Designing a Nanobody Interface on an Ester Cyclase: A Worked Example

The target is an ester cyclase from Haloferacaceae, and the binder is a nanobody, a single antibody domain that makes contact mostly through three loops, CDR1 to CDR3. The target region considered here poses a mixed chemical problem. One helix offers greasy side chains (M13, L17, A18) beside polar or charged ones (E10, S14, H21). Next to it, a strand runs through I68, T69 and P70 to E71, and further acids, E75, E83 and E105, lie on neighbouring strands. A binder here has to cover oily patches without stranding the target's many carboxylates. Structures and outcomes alike were computed from a model's view of the interface; nothing was measured.

Target sequence: MTETTVTKHEQAMSDYLALWHGEFSKIDVLSDSFVAYEPSAPGGEVRGPDAFEAYVRQLRTAFPDFTITPEAALEGEEIVMTEWTGTGTHEGEFNGLSPTGRTFEHRGMSKFVIEDGEIQEERMYYDPREIAEQLGFLEE

Starting nanobody sequence: EVQLVESGGGLVQAGESLRLSCAASGSISSFSEVGWYRQPPGKQREGVAAILRWDYTIYAESVKGRFAISKANAKNTVYLQMNSLRPEDTAVYYCKVWKNLKDYWGQGTQVTVSS

The two are predicted to dock like this:
């Protein structure tokens, strides 16, 4: 086996997944200075726990079944790198657009910075055009 | 290649319980996802429950509080405890694992819930 896993960050990562799935009782996993670099967010980022919760609530209104599946992870001392799949069905308003009923499935990678069990940063790398195409917003 | 064998399906009355098992040919601790899907008659296959990395569990809304997924790493087995079964739970249930960017599926086990 060539994989090496350090489970130091297991609880923080599980709590963070819970946030994306709407379990906001776990919000304290985010530091007060938390930032998510999220390509689909206005301005490309979401700063602080309160803004992050608001963002995810809006996302889950548009995509109530939104799911993140972590495909691979490399865990270091303060850095976690992940590959993930995101899925959802467009059932509510998204960026001013009426629901289409279409589904999306896309993949991306993230870098996390974690200190003392609190997540300081997630930087997401994915192409938001993939979601737009699958929902029918880029068809010409 | 990973082989998966489901067992524990059958015919039961509404309100009864079943426990499904899925034996894997490899170590289940090495998978990024282990889970259960089902295909109701005439419908698309849908997710039921999964254990993701960091032991995060996901359940379909229709089964929350009634079904429980678990795993026994020493036995390379994934379980689905299904309580308070309803006729709507009738389906072929499939075990699935995800490893190295590939899905592996079992052959399925039929669960039929009569009213």
């Amino acid at each position: 086996m060539t994989e090496t896993t350090v489970t130091k960050h297991e609880q923080a990562m599980s709590d963070y997944l819970a946030l994306w799935h709407g379990e906001f009782s776990k919000i304290d996993v985010l530091s007060d200075s938390f930032v998510a670099y999220e390509p689909s967010a206005p301005g490309g980022e979401v700063r602080g726990p309160d803004a992050f919760e608001a963002y995810v609530r809006q996302l889950r209104t548009a995509f109530p079944d939104f799911t993140i599946t972590p495909e691979a992870a490399l865990e270091g001392e303060e850095i976690v790198m992940t590959e993930w799949t995101g899925t959802g069905t467009h059932e509510g308003e998204f960026n001013g657009l009426s629901p289409t009923g279409r589904t999306f499935e896309h993949r991306g990678m993230s870098k996390f910075v974690i200190e003392d069990g609190e997540i300081q940063e997630e930087r997401m790398y994915y192409d938001p055009r993939e979601i737009a195409e699958q929902l029918g917003f880029l068809e010409e | 290649e990973v082989q998966l064998v489901e067992s524990g399906g059958g015919l039961v009355q509404a309100g009864e319980s079943l426990r499904l098992s899925c034996a894997a040919s490899g170590s289940i601790s090495s998978f990024s996802e282990v889970g259960w899907y089902r295909q109701p008659p005439g419908k698309q296959r849908e997710g039921v429950a999964a254990i993701l990395r960091w032991d995060y569990t996901i359940y379909a809304e229709s089964v929350k509080g009634r079904f429980a997924i678990s795993k026994a790493n020493a036995k390379n087995t994934v379980y689905l405890q299904m309580n308070s079964l309803r006729p709507e739970d009738t389906a072929v249930y499939y075990c699935k694992v995800w490893k190295n960017l590939k899905d592996y599926w079992g052959q399925g086990t039929q669960v039929t819930v009569s009213s």

Residues are numbered sequentially along each chain, not by an antibody scheme. Each round made one replacement in the incumbent, the best design so far. The model could not place the starting nanobody on the target with confidence, so its contacts are unknown, and any reasoning from them must be cautious.

1. The first replacement was Y to V at position 56, in the binder's CDR2. What Y56 touched was unknown, for want of a reliable pose. The change was predicted to be damaging, and the incumbent stayed. V56 gave no dependable pose either. Valine lacks both the aromatic ring and the hydroxyl of tyrosine, and losing them probably mattered.

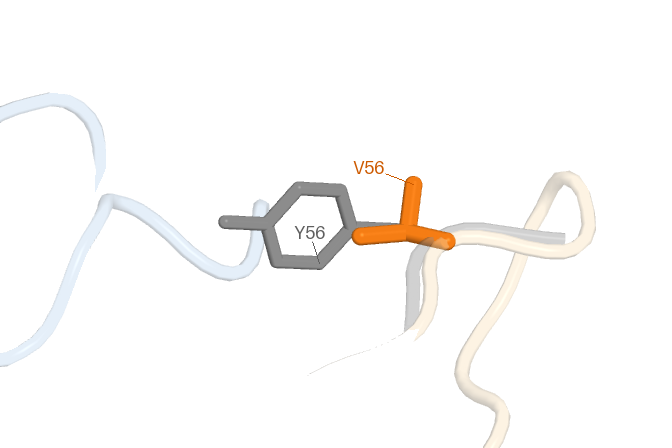
Y to V at position 56, with the old side chain in gray and the new one in orange; target residues would be blue, but none is close enough to be drawn. These views use one predicted model apiece and draw its polar contacts as dashes; a bond that most other predictions lack is treated as absent in the text.

2. Next came D to F at position 55, also in CDR2, which exchanged a small, negatively charged side chain for a large, oily ring. The contacts of D55 were again undetermined. The modelled interface deteriorated, so D55 was kept. With no trustworthy placement for F55, the contacts cannot explain the result, though the loss of charge and polarity is a possible cause.

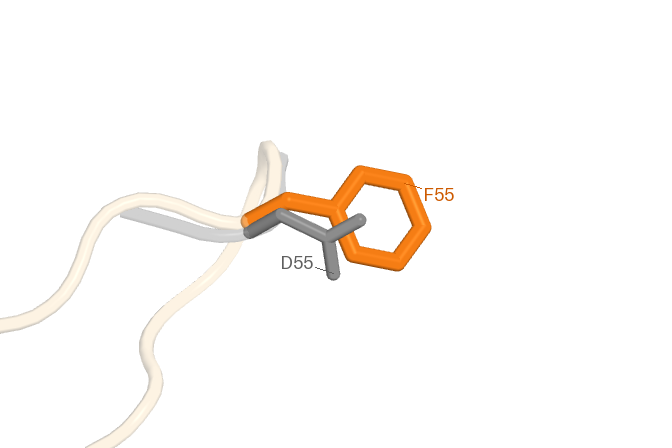
D to F at position 55, with the old binder laid onto the new pose; no target residue is close enough to be drawn.

3. The same position then received a D to G replacement, which removed the side chain altogether instead of enlarging it. Nothing firmer was known about the contacts of D55. Predicted affinity decreased, and the incumbent was retained. G55 was not placed confidently. Both replacements at this position removed the carboxylate, so it may have a useful role, but no contact shows what that is.

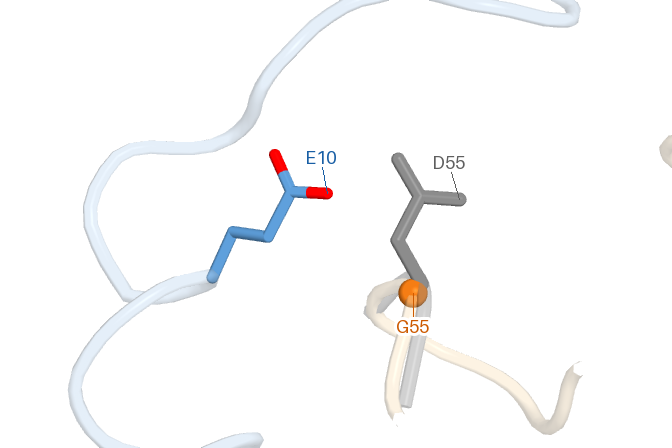
D to G at position 55, shown near E10 of the target.

4. At position 53 of CDR2, R was replaced by G, which took away a long, positively charged side chain. The incumbent's pose still gave no reliable partners for R53. The predicted effect was negative, and R53 remained. G53 had no confident placement. On a surface rich in acids, giving up a positive charge is a plausible reason.

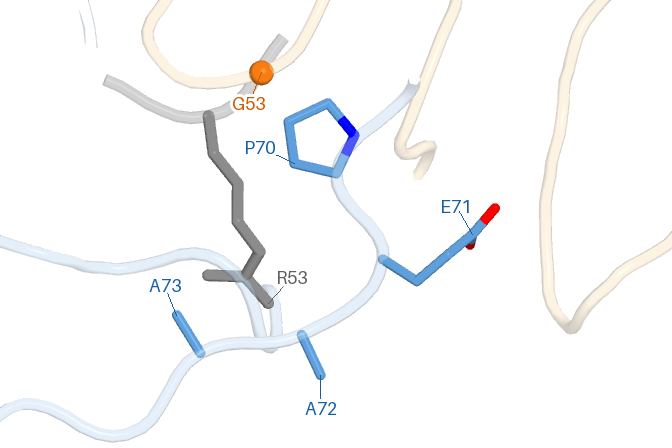
R to G at position 53, with target residues P70, E71, A72 and A73.

5. W to K at position 54 put a flexible, charged chain where CDR2 had carried a broad aromatic one. The contacts of W54 were not known. The modelled interaction got weaker, and the design went forward with W54. K54 could not be placed reliably. Lysine cannot offer the wide, flat, oily surface of tryptophan, which is the likeliest loss.

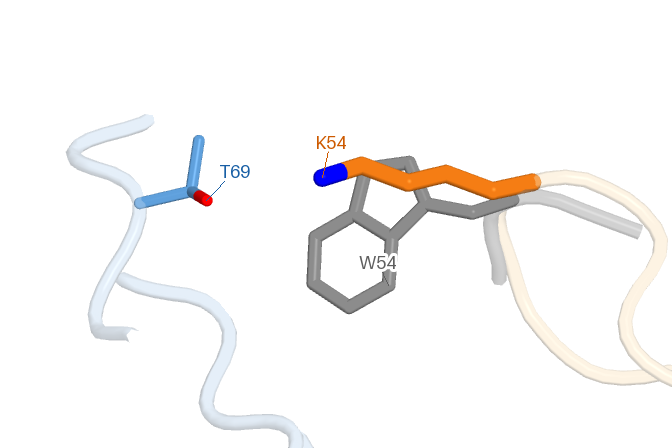
W to K at position 54, with the old binder laid onto the new pose and target residue T69 drawn.

6. Position 56 was revisited with Y to S, which kept a hydroxyl but discarded the ring. The surroundings of Y56 were still unresolved. This replacement, too, was predicted to be damaging, and the incumbent was unchanged. S56 lacked a credible pose. A hydroxyl on a short side chain was apparently no substitute for tyrosine, which suggests that size or aromaticity counts here.

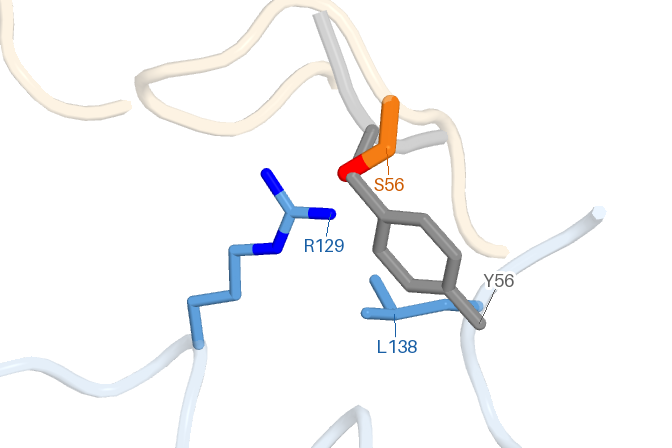
Y to S at position 56, with the old binder laid onto the new pose and target residues R129 and L138 drawn.

7. I to V at position 58, near the end of CDR2, was a much gentler change, trimming a single carbon from an oily side chain. No contacts could be assigned to I58. Even so, predicted affinity decreased, and I58 stayed. V58 was not confidently placed, so the contacts offer no explanation; a slightly smaller oily surface is the only obvious difference.

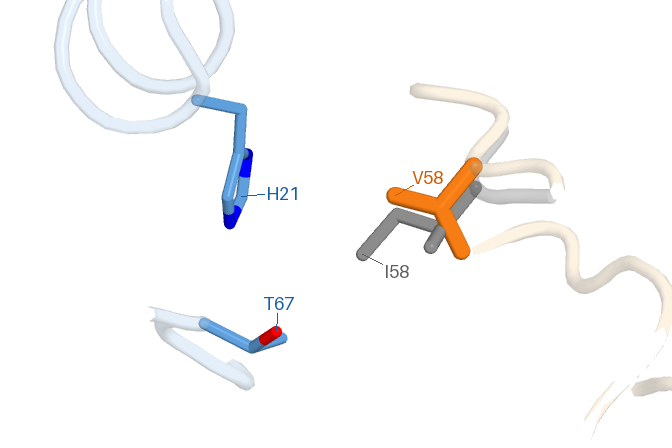
I to V at position 58, with target residues H21 and T67.

8. A second replacement at position 54, W to F, kept an aromatic ring but made it smaller and removed the indole nitrogen. The partners of W54 were still unknown. The modelled interface deteriorated, and W54 was carried forward. F54 had no reliable pose. Aromatic character alone seems not to have been enough, so the larger size or the polar nitrogen of tryptophan may be needed.

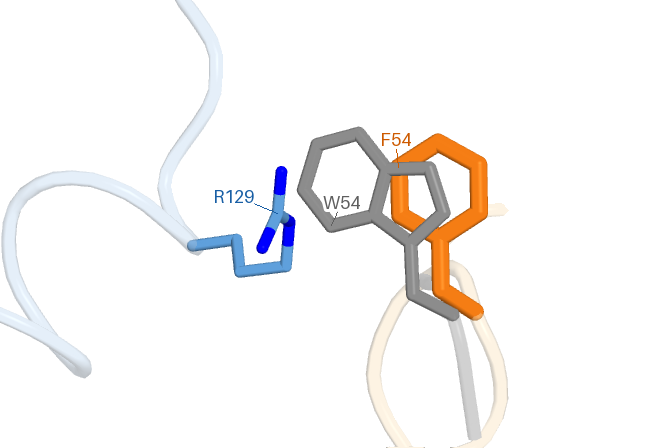
W to F at position 54, with the old binder laid onto the new pose and target residue R129 drawn.

9. W to N at position 54 went further, exchanging the ring system for a short, polar amide. There was still no dependable view of what W54 touched. The predicted effect was negative, and the incumbent held. N54 was not placed with confidence. Asparagine can form hydrogen bonds but offers little oily surface, in keeping with a need for bulk at this position.

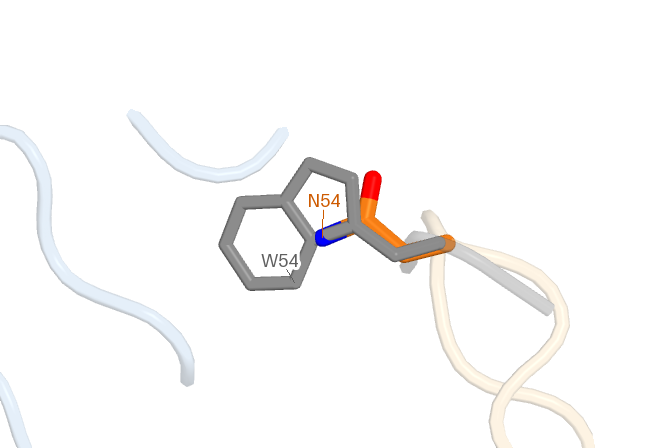
W to N at position 54, with the old binder laid onto the new pose; no target residue is close enough to be drawn.

10. At position 52 of CDR2, L was replaced by M, one oily side chain for another of similar size but with a longer, unbranched shape. The contacts of L52 were unknown. The replacement was predicted to be advantageous, and the design with M52 became the incumbent. It also came with a confident pose, in which M52 lay against the target's I68, T69 and P70. Methionine's flexibility may help it fit this mostly nonpolar stretch.

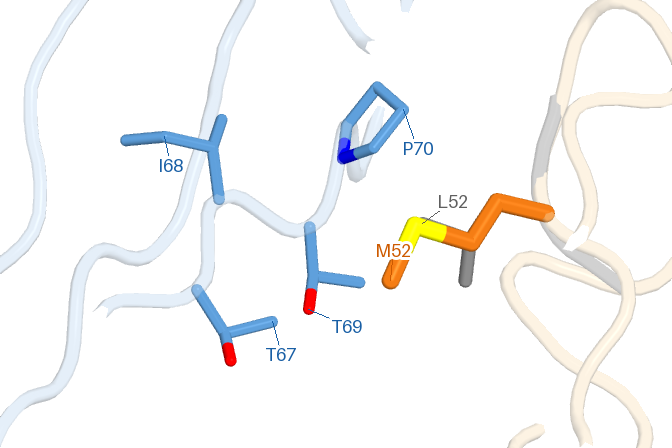
L to M at position 52, with target residues T67, I68, T69 and P70.

11. Y to H at position 56 was made in the new incumbent, where the role of Y56 could now be seen: it nestled against L17, A18 and H21 of the target helix and hydrogen-bonded to E23. The modelled interaction became far weaker, and Y56 was kept. The confident pose disappeared with H56. Histidine has a ring, but a smaller and more polar one, probably a poorer cover for L17 and A18.

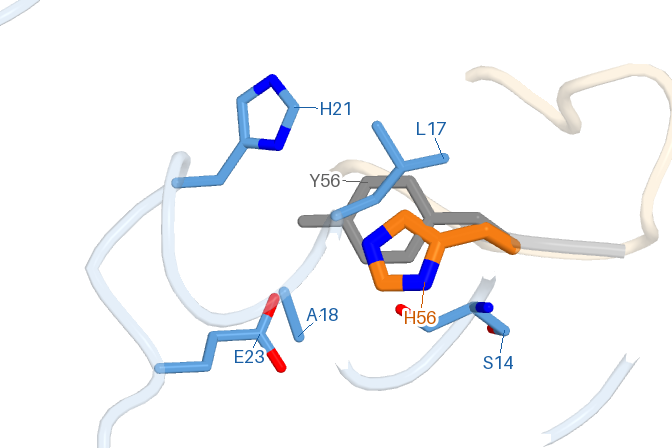
Y to H at position 56, with the variant laid onto the earlier design's pose and target residues S14, L17, A18, H21 and E23 drawn.

12. Attention moved to CDR1 with S to N at position 32. S32 rested against the target's E71 and hydrogen-bonded to its backbone. The replacement was predicted to be tolerated, with essentially no change, and the incumbent kept its S32. N32 preserved both contacts, which fits the neutral result. Nearby, the binder's R53 gained contact with A73 but lost its contact with E71 and its hydrogen bond to the backbone of P70.

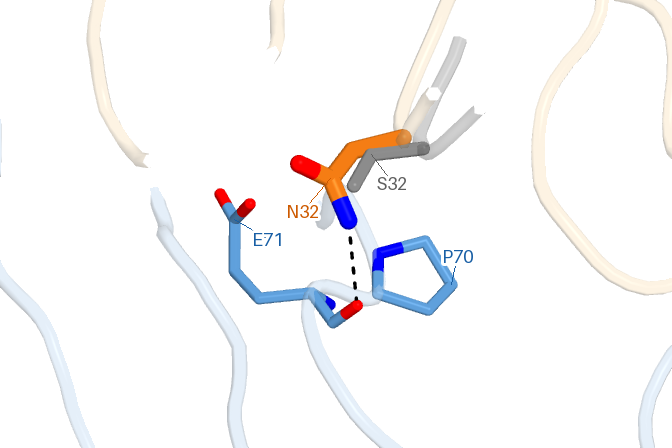
S to N at position 32, with target residues P70 and E71.

13. S to A at the same position removed the hydroxyl, and with it any means for the side chain to hydrogen-bond to the backbone of E71. Predicted affinity increased, and the design with A32 became the incumbent. A32 still touched E71, but the hydrogen bond was gone. That bond was evidently not essential in the model; perhaps freeing a polar group from a crowded contact was worth more.

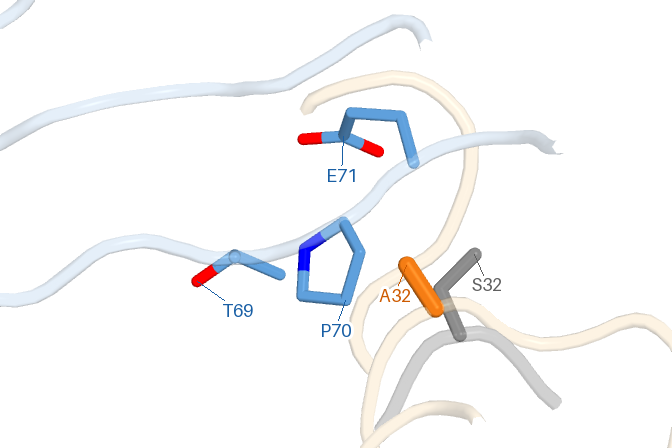
S to A at position 32, with target residues T69, P70 and E71.

14. Y to N at position 56 tested a small amide in place of the tyrosine that covered L17, A18 and H21 and hydrogen-bonded to E23. The replacement was predicted to be severely damaging, and the incumbent stood. N56 left the model without a confident pose. Asparagine is polar but has no ring, so it probably could not cover the oily part of the helix.

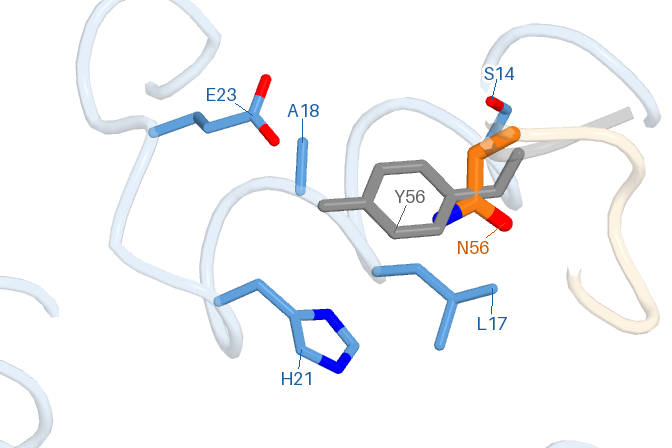
Y to N at position 56, with the variant laid onto the earlier design's pose and target residues S14, L17, A18, H21 and E23 drawn.

15. In CDR3, W was replaced by R at position 98. W98 had sat against E71 of the target and formed a hydrogen bond with it. The modelled interface improved greatly, and the design with R98 became the incumbent. R98 stayed in contact with E71 and formed a salt bridge to it. Pairing a positive charge with this acid is the likely reason for the gain.

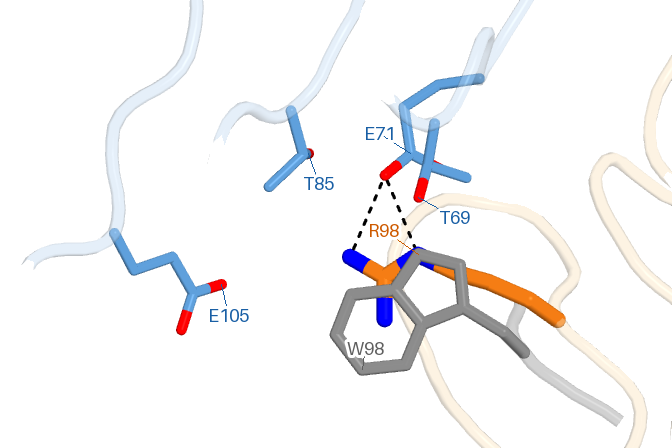
W to R at position 98, with target residues T69, E71, T85 and E105.

The last incumbent was the best design overall, predicted to be far better than the starting one. It carries three replacements: L to M at 52, S to A at 32 and W to R at 98.

Final nanobody sequence: EVQLVESGGGLVQAGESLRLSCAASGSISSFAEVGWYRQPPGKQREGVAAIMRWDYTIYAESVKGRFAISKANAKNTVYLQMNSLRPEDTAVYYCKVRKNLKDYWGQGTQVTVSS

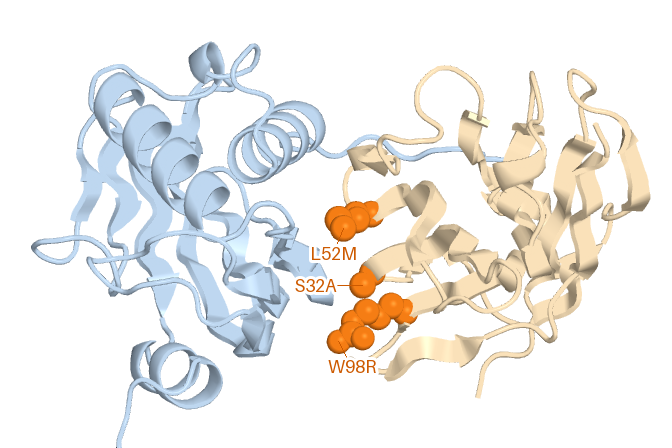
The whole final complex, with the target in pale blue, the binder in pale orange and the side chains that differ from the start as orange spheres.

What does this target want from a binder? The predictions favor a CDR2 that does most of the covering. Position 54 calls for tryptophan: in the final model it fills a site lined by E10, M13, S14, L17, P70, A73 and T82 and hydrogen-bonds to E75, and K, F and N all fared worse. Position 56 calls for tyrosine, which combines a ring for L17, A18 and H21 with a hydrogen bond to E23; V, S, H and N all lost ground. Position 52 suits a flexible, oily side chain such as methionine against I68, T69 and P70.

Around E71, positive charge looks valuable. R98 forms a salt bridge with it, and R53 hydrogen-bonds to the backbones of P70 and E71; removing R53 was unfavorable, though that was tried before there was a confident pose. At position 32, a small, nonpolar alanine was preferred to serine, while asparagine merely matched serine.

Some lessons stay open. D55 lies near E10, a like charge that should be unfavorable, yet both F and G were predicted to be worse, and the contacts do not say why. I58 is also best left alone, for reasons equally unclear. The things to avoid are shrinking the aromatic residues of CDR2 and giving up positive charge beside E71.